Designing a small binder for molybdenum cofactor biosynthesis protein B

The target is bacterial molybdenum cofactor biosynthesis protein B: MAPESQLPFPDEHAHFGEDVGSLPFAVVTVSDTRTPETDRGGRWIRERLEEAGHRVVYTRIVPDEVEAIREALEEALASEAFGVLFTGGSGITARDVTVEAVLPRLEKVLPGFGELFRMLSFREIHARAMLSRAEAGVVGRKAVFLLPGSLNAVRLAVEELILPVVKHLYFELHRH

The starting binder is: SFENLTEEERELFRALLHSYLWEVFGEDIPEENMSPLQREDYGYYLKYKDNPEFQEKFAVLTAH

Co-folded model of the target and the binder:
Amino acid sequence: MAPESQLPFPDEHAHFGEDVGSLPFAVVTVSDTRTPETDRGGRWIRERLEEAGHRVVYTRIVPDEVEAIREALEEALASEAFGVLFTGGSGITARDVTVEAVLPRLEKVLPGFGELFRMLSFREIHARAMLSRAEAGVVGRKAVFLLPGSLNAVRLAVEELILPVVKHLYFELHRH
Amino acid sequence: SFENLTEEERELFRALLHSYLWEVFGEDIPEENMSPLQREDYGYYLKYKDNPEFQEKFAVLTAH
């Protein structure tokens, strides 16, 4: 627990989250058709996290099947990954089962993630944003993010939501 | 595209994001006991709490 009467983190070189620098991530693509060579969204996420100074320590491409998604989730949670990103399978069709597979596993849900995602998405795709079931939550001291599969959706979530706060989330989930 | 956010729009969404984190993690923490990260979150809330657009969107974020 942070000391109740301690001075704030000081000096001109210290910033929020500086001492956590590099965080490990898992990236799981949910697709019946993508291969490592064709998974542009998953590759973009990995490259962007690495550009930001983080590490990707687990990657998988799994079919749109509940049991395959849950297996990848448990493997990612058992790894050193702090942040677990799923991309794909978040729409509303019968094959879109990522939310149904993962959401029950989350010990706490961060509904504001999905709301902020849809507010930002509305600026580009307007009412179609309501078809996006982006979600985030917590398992133990780890953060799990469920993202749509399109490149534009993953860029929006990673650039505007995840990267700005992931060190912050790490601090909050590890301060006790 | 989302890449065309104005500086003002980006600042508003940053304020909403940090204020949401304060509501989730820091609302029950007395100000004198806040970490620098929690103070940053709370500072965004304090700066924007009287802005009408912020109020409308923040209510949506916290209505769940």

All structures and effects on binding described here are computed predictions, not measurements.

What happens with L37→Y, in the binder's second helix? The mutant is predicted to bind more tightly and becomes the running best. Leucine rests against the target's H168 and F171; tyrosine keeps both and also reaches its H13, V20 and K167. The larger ring probably covers this patch more fully.

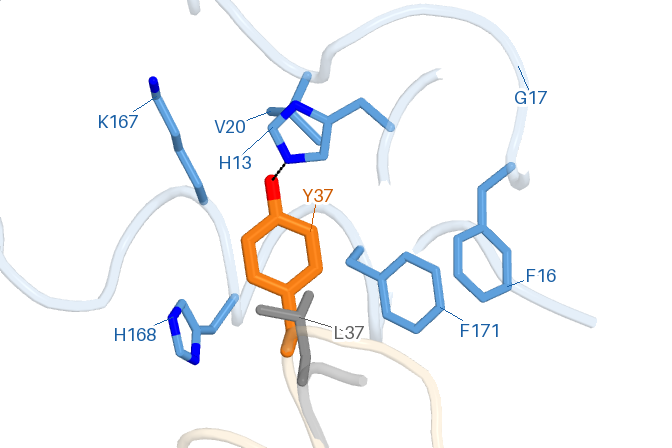
L37→Y, with the old side chain gray, the new one orange and target residues, including H13, V20, K167, H168 and F171, blue. Throughout, dashed lines are the polar contacts of just the one model drawn; the text counts only contacts that most of the models share.

Does S35→E, in the loop before that helix, make a difference? Predicted binding hardly changes, so serine stays. Glutamate gives up serine's contacts with target F16 and F171, but binder Y37 gains a hydrogen bond to target E172, which may compensate.

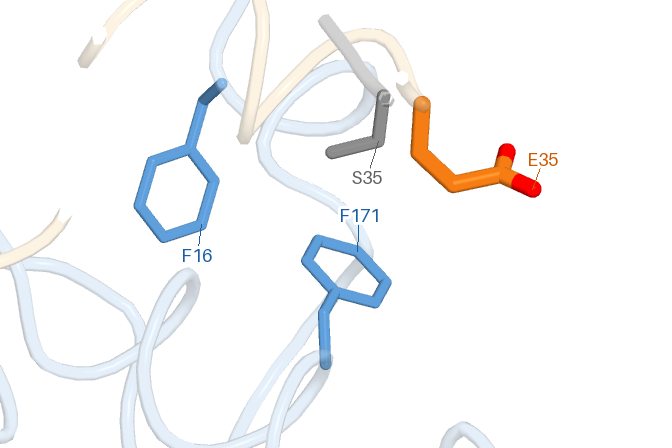
S35→E beside target F16 and F171.

What about E3→G, near the binder's N-terminus? The predicted effect is negative, and the substitution is dropped. Neither residue holds on to the target, so direct contacts offer no explanation, although binder L5, L17 and V60 lose contacts elsewhere.

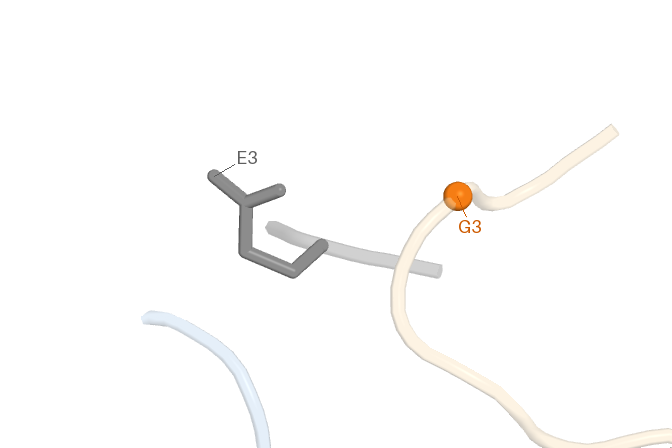
E3→G, with the old binder laid onto the new pose and no target residue close enough to draw.

How does the binder take E40→H in its second helix with L61→T in its third? The pair brings a large predicted loss and is discarded. H40 only grazes target F9 and P10, while T61 keeps leucine's contact with target L116 but loses G112, and the binder shifts. Poorer hydrophobic packing is plausible, but either substitution could be responsible.

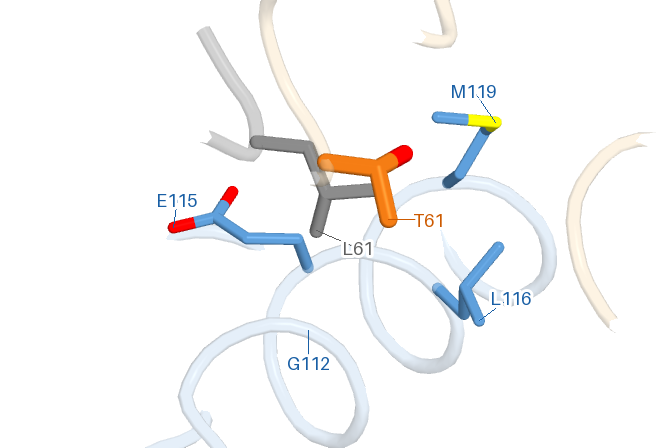
L61→T near target G112, E115, L116 and M119.

And F13→Y in the first helix, together with K57→V in the third? This mutant is expected to be a weaker binder and is set aside. Valine touches target M119 as lysine does, whereas the ring at position 13 keeps target L120 and loses M119. A hydroxyl may suit that greasy patch poorly, though its effect is not isolated.

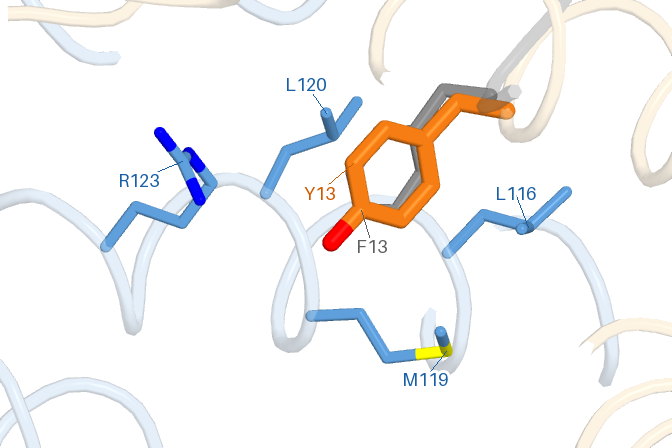
F13→Y among target L116, M119, L120 and R123.

What does a longer side chain do in V60→L, on the third helix? It is predicted to diminish binding, so valine remains. Valine lies against target M119, but leucine finds no lasting partner, and binder F13 also slips off M119. Shape seems to matter here as well as hydrophobicity.

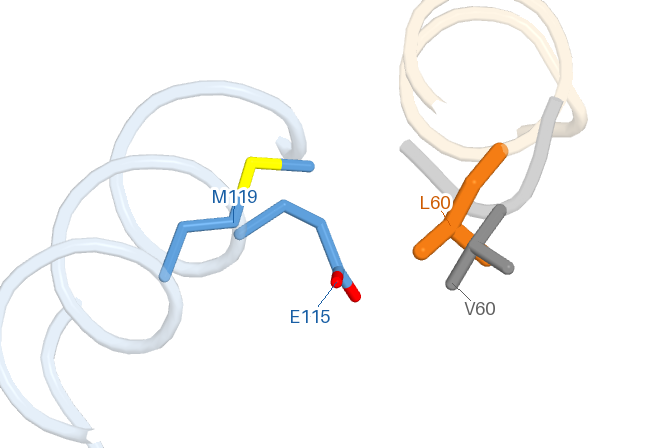
V60→L near target E115 and M119.

What follows from removing a hydroxyl with Y20→F, in the first helix? The mutant is predicted to bind far more weakly and is not kept. Tyrosine sits against target G112 and hydrogen-bonds to its backbone; with phenylalanine, the binder cannot be placed reliably. Glycine leaves its backbone accessible, and this bond probably helps position the helix.

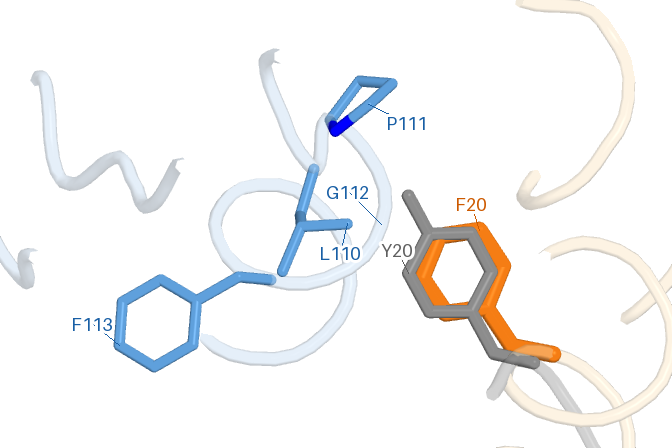
Y20→F beside target L110, P111, G112 and F113.

How does R14→M, on the same helix, compare? It gives a predicted loss, and arginine stays. Arginine leans on target P164, whereas methionine makes no steady contact and binder L17 also loses P164. Arginine's reach and charge may suit a site so near the target's acidic E160.

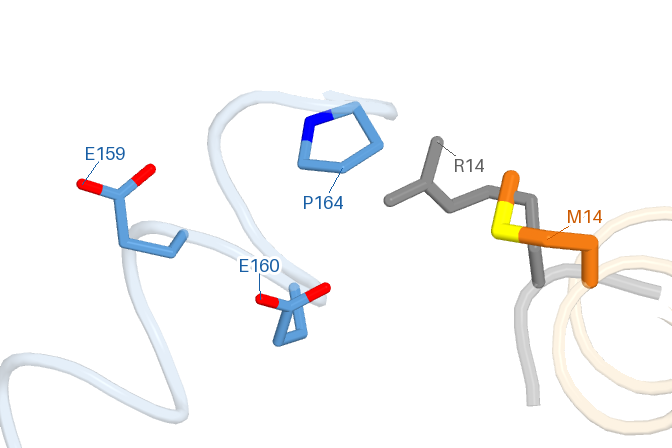
R14→M near target E159, E160 and P164.

What if L5→H, in the opening loop, accompanies L61→V? The predicted effect is negative, so both leucines remain. H5 keeps target R123 but loses L120 and E160, and V61 keeps target L116 but loses G112. Packing thins at both ends of the binder, and either loss might account for the result.

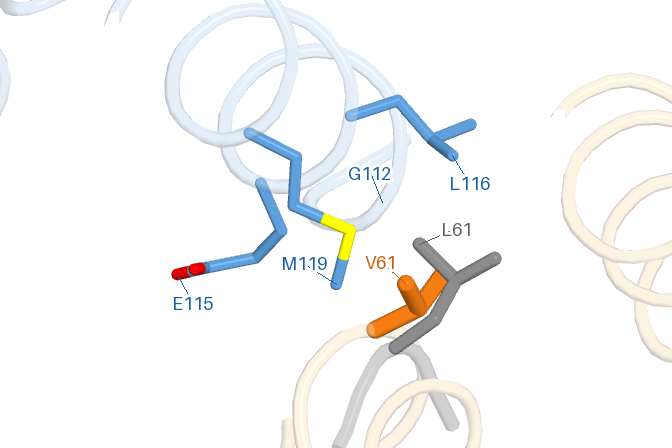
L61→V near target G112, E115, L116 and M119.

What comes of reversing a first-helix charge with R10→D? The predicted loss is large, and the mutant is dropped. Arginine forms a salt bridge with target E160, while the aspartate mutant has no dependable placement. The likely reason is that an attraction has become a repulsion between acids.

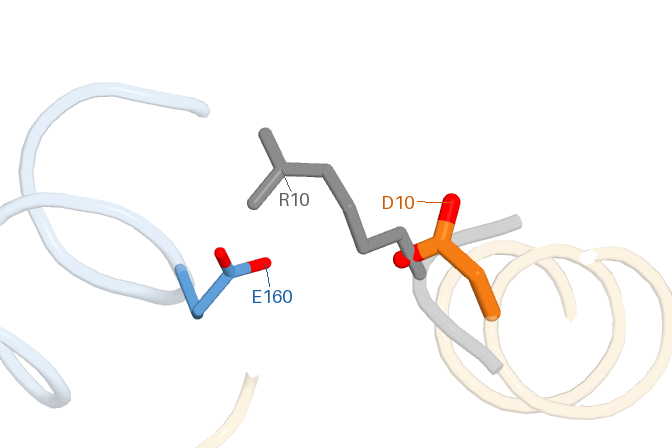
R10→D and target E160.

How do L5→F and L61→E fare together? They are predicted to diminish binding sharply, and neither is kept. Binder L5 normally touches target L120, R123 and E160, and binder L61 covers target G112 and L116. The mutant's position is too uncertain to read contacts from. A charge against L116 could be costly, but so could the bulkier ring.

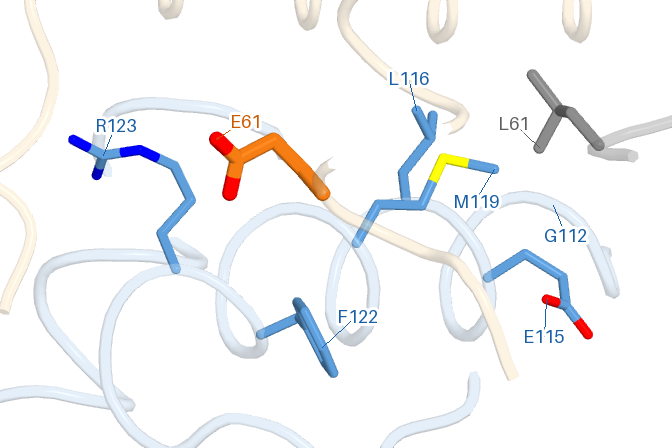
L61→E, laid onto the earlier design's pose, near target G112, E115, L116 and M119.

What happens when L17→A shortens a side chain in the middle of the first helix? The mutant is expected to be a stronger binder and becomes the running best. Leucine contacts target L116, L161, P164 and V165, while alanine merely brushes L116 and V165. However, binder F13 now reaches target L116, and binder H18 meets target V165 and H168. Removing bulk may let these neighbours settle against the surface.

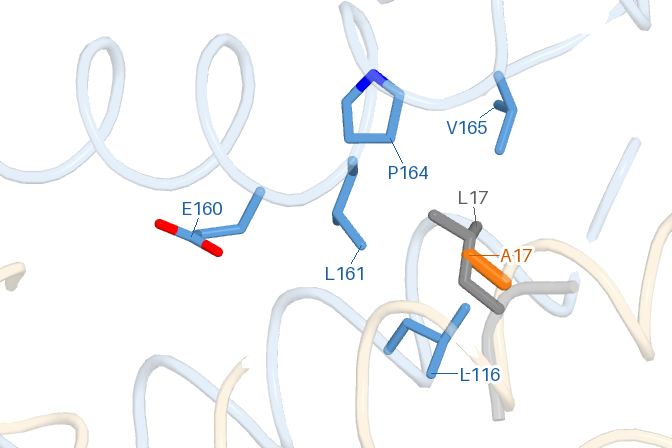
L17→A facing target L116, L161, P164 and V165.

On this new background, what do R14→Y and L21→S do to the first helix? The predicted effect is strongly negative, so both are discarded. Binder R14 bridges to target E160 and touches P164 in the running best, while binder L21 lies on target V165 and H168. The mutant has no trustworthy pose, perhaps from losing the charge, the hydrophobic packing or both.

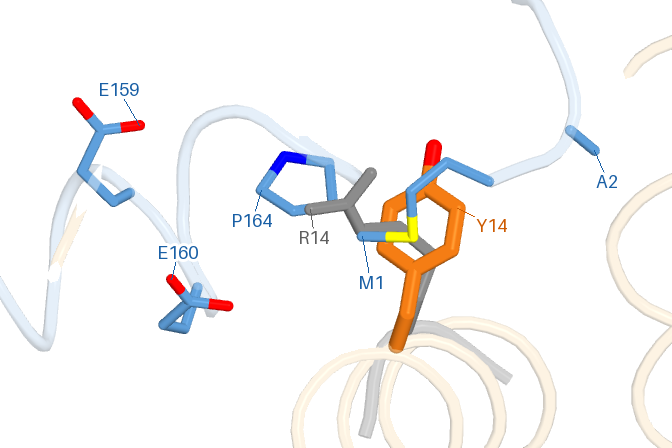
R14→Y near target E159, E160 and P164.

How does S35→E behave with binder A17 in place? Predicted binding is again about level, and the running best stands. Position 35 once more lets go of target F16 and F171, suggesting that those contacts are dispensable, while binder Y37 trades target V20 and K167 for E172.

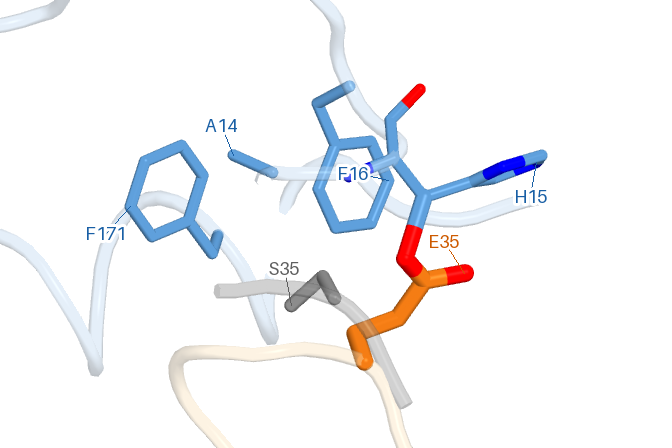
S35→E near target A14, H15, F16 and F171.

What about combining R10→M with Y37→F? The mutant is predicted to bind more weakly and is set aside. Methionine only skims target E160, without the salt bridge. Phenylalanine preserves the ring's packing but loses the hydrogen bonds that tyrosine makes here to target D19, H168 and the V20 backbone. Either polar loss could contribute.

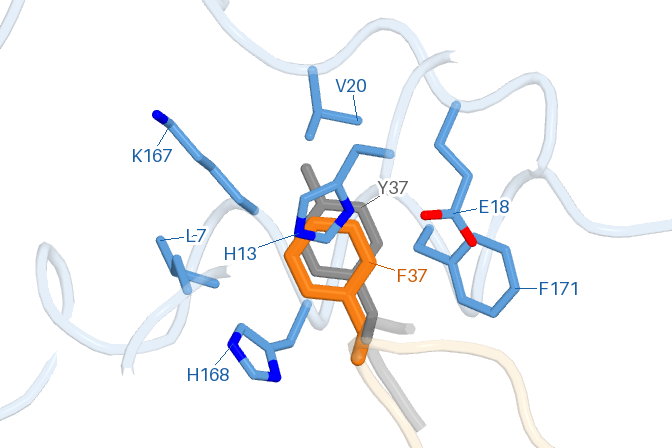
Y37→F among target V20, K167, H168 and F171.

What does L21→E do on its own? It brings a large predicted loss, so leucine stays. Glutamate still touches target H168 and even hydrogen-bonds to it and to the L169 backbone, but the contact with target V165 disappears. The new bonds probably cannot repay the cost of stripping water from a charge in a largely hydrophobic site.

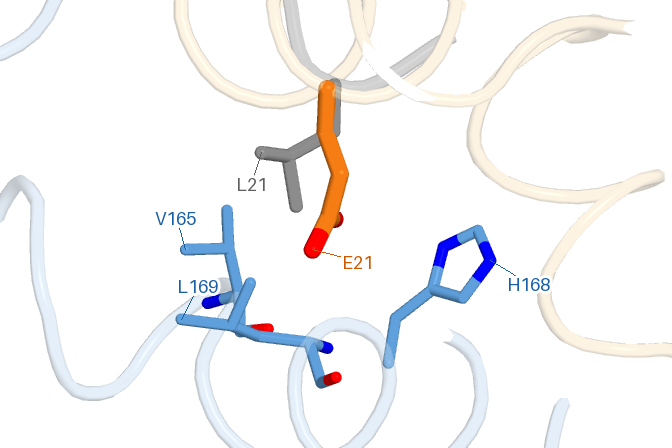
L21→E beside target V165, H168 and L169.

And Y20→T, which puts a hydroxyl on a short side chain? The predicted effect is negative, and tyrosine is retained. Threonine loses both the packing and the backbone hydrogen bond at target G112. Taken with the phenylalanine mutant, this suggests that the site favors a hydroxyl held out at tyrosine's length.

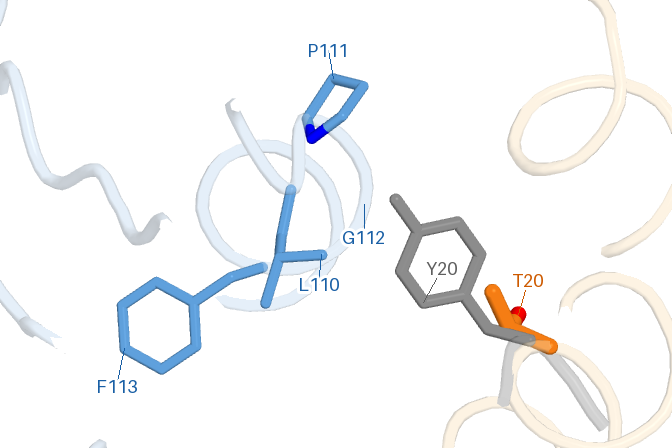
Y20→T beside target L110, P111, G112 and F113.

How does N4→M in the opening loop work with H18→W in the first helix? This mutant is expected to be a much weaker binder and is dropped. Methionine loses asparagine's faint touch on target R123. Tryptophan keeps target H168 but loses V165, and binder D41 stops packing against H168. The larger ring may crowd this spot, though the substitutions are not tested separately.

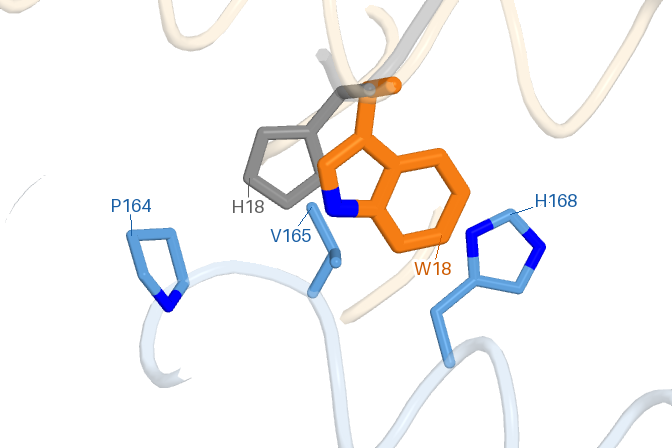
H18→W near target P164, V165 and H168.

What if S35→E comes with D41→E, in the second helix? The pair is predicted to boost binding and joins the running best. Binder E35 again has no stable partner. Binder D41 hydrogen-bonds to target H168 but lies near the like-charged E172; E41 still touches H168, without that bond or the close repulsion. The binder shifts, its H18 and W22 form hydrogen bonds to target H168, and its Y37 and Q38 give up contacts. Since S35→E alone is neutral, the gain probably depends on D41→E, by itself or in combination.

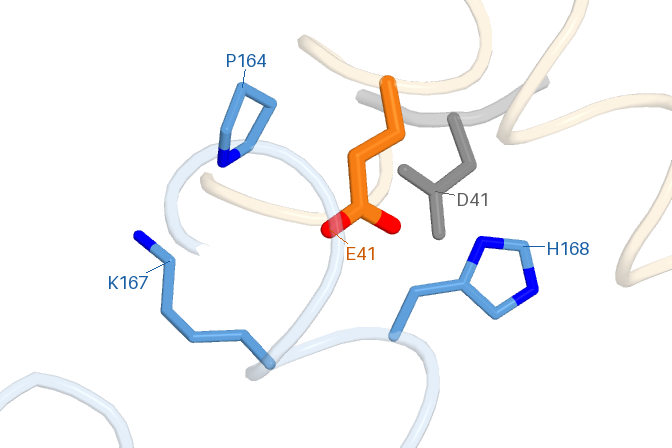
D41→E, with the old binder laid onto the new pose, near target P164, K167 and H168.

The best design overall carries L17→A, S35→E, L37→Y and D41→E, and is predicted to bind far more tightly than the start, with a confidently modelled interface: SFENLTEEERELFRALAHSYLWEVFGEDIPEENMEPYQREEYGYYLKYKDNPEFQEKFAVLTAH

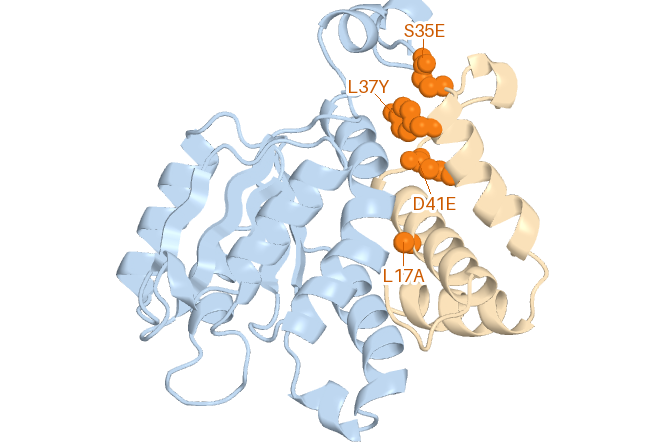
The final complex, with the target pale blue, the binder pale orange and the side chains that differ from the start as orange spheres.

So what does this target want from a binder? The predictions favor a first helix with a hydrophobic face: F13 on target L116, M119 and L120, and L21 and F25 along the target's V165 to L173 stretch. Between them, position 17 does better with alanine than with leucine. Binder L5, V60 and L61 extend the packing around target L116, M119 and L120.

They also favor well-placed polar groups: binder Y20 reaching the backbone of target G112, binder R10 pairing with target E160, and arginine kept at position 14. In the second helix, tyrosine is preferred at 37, and glutamate at 41, at least alongside E35. Changes to avoid include a charge at position 21, an acid facing target E160, losing the tyrosine at 20 and lengthening V60. Replacing binder L61 or enlarging H18 also looks unfavorable, although that evidence comes only from paired substitutions.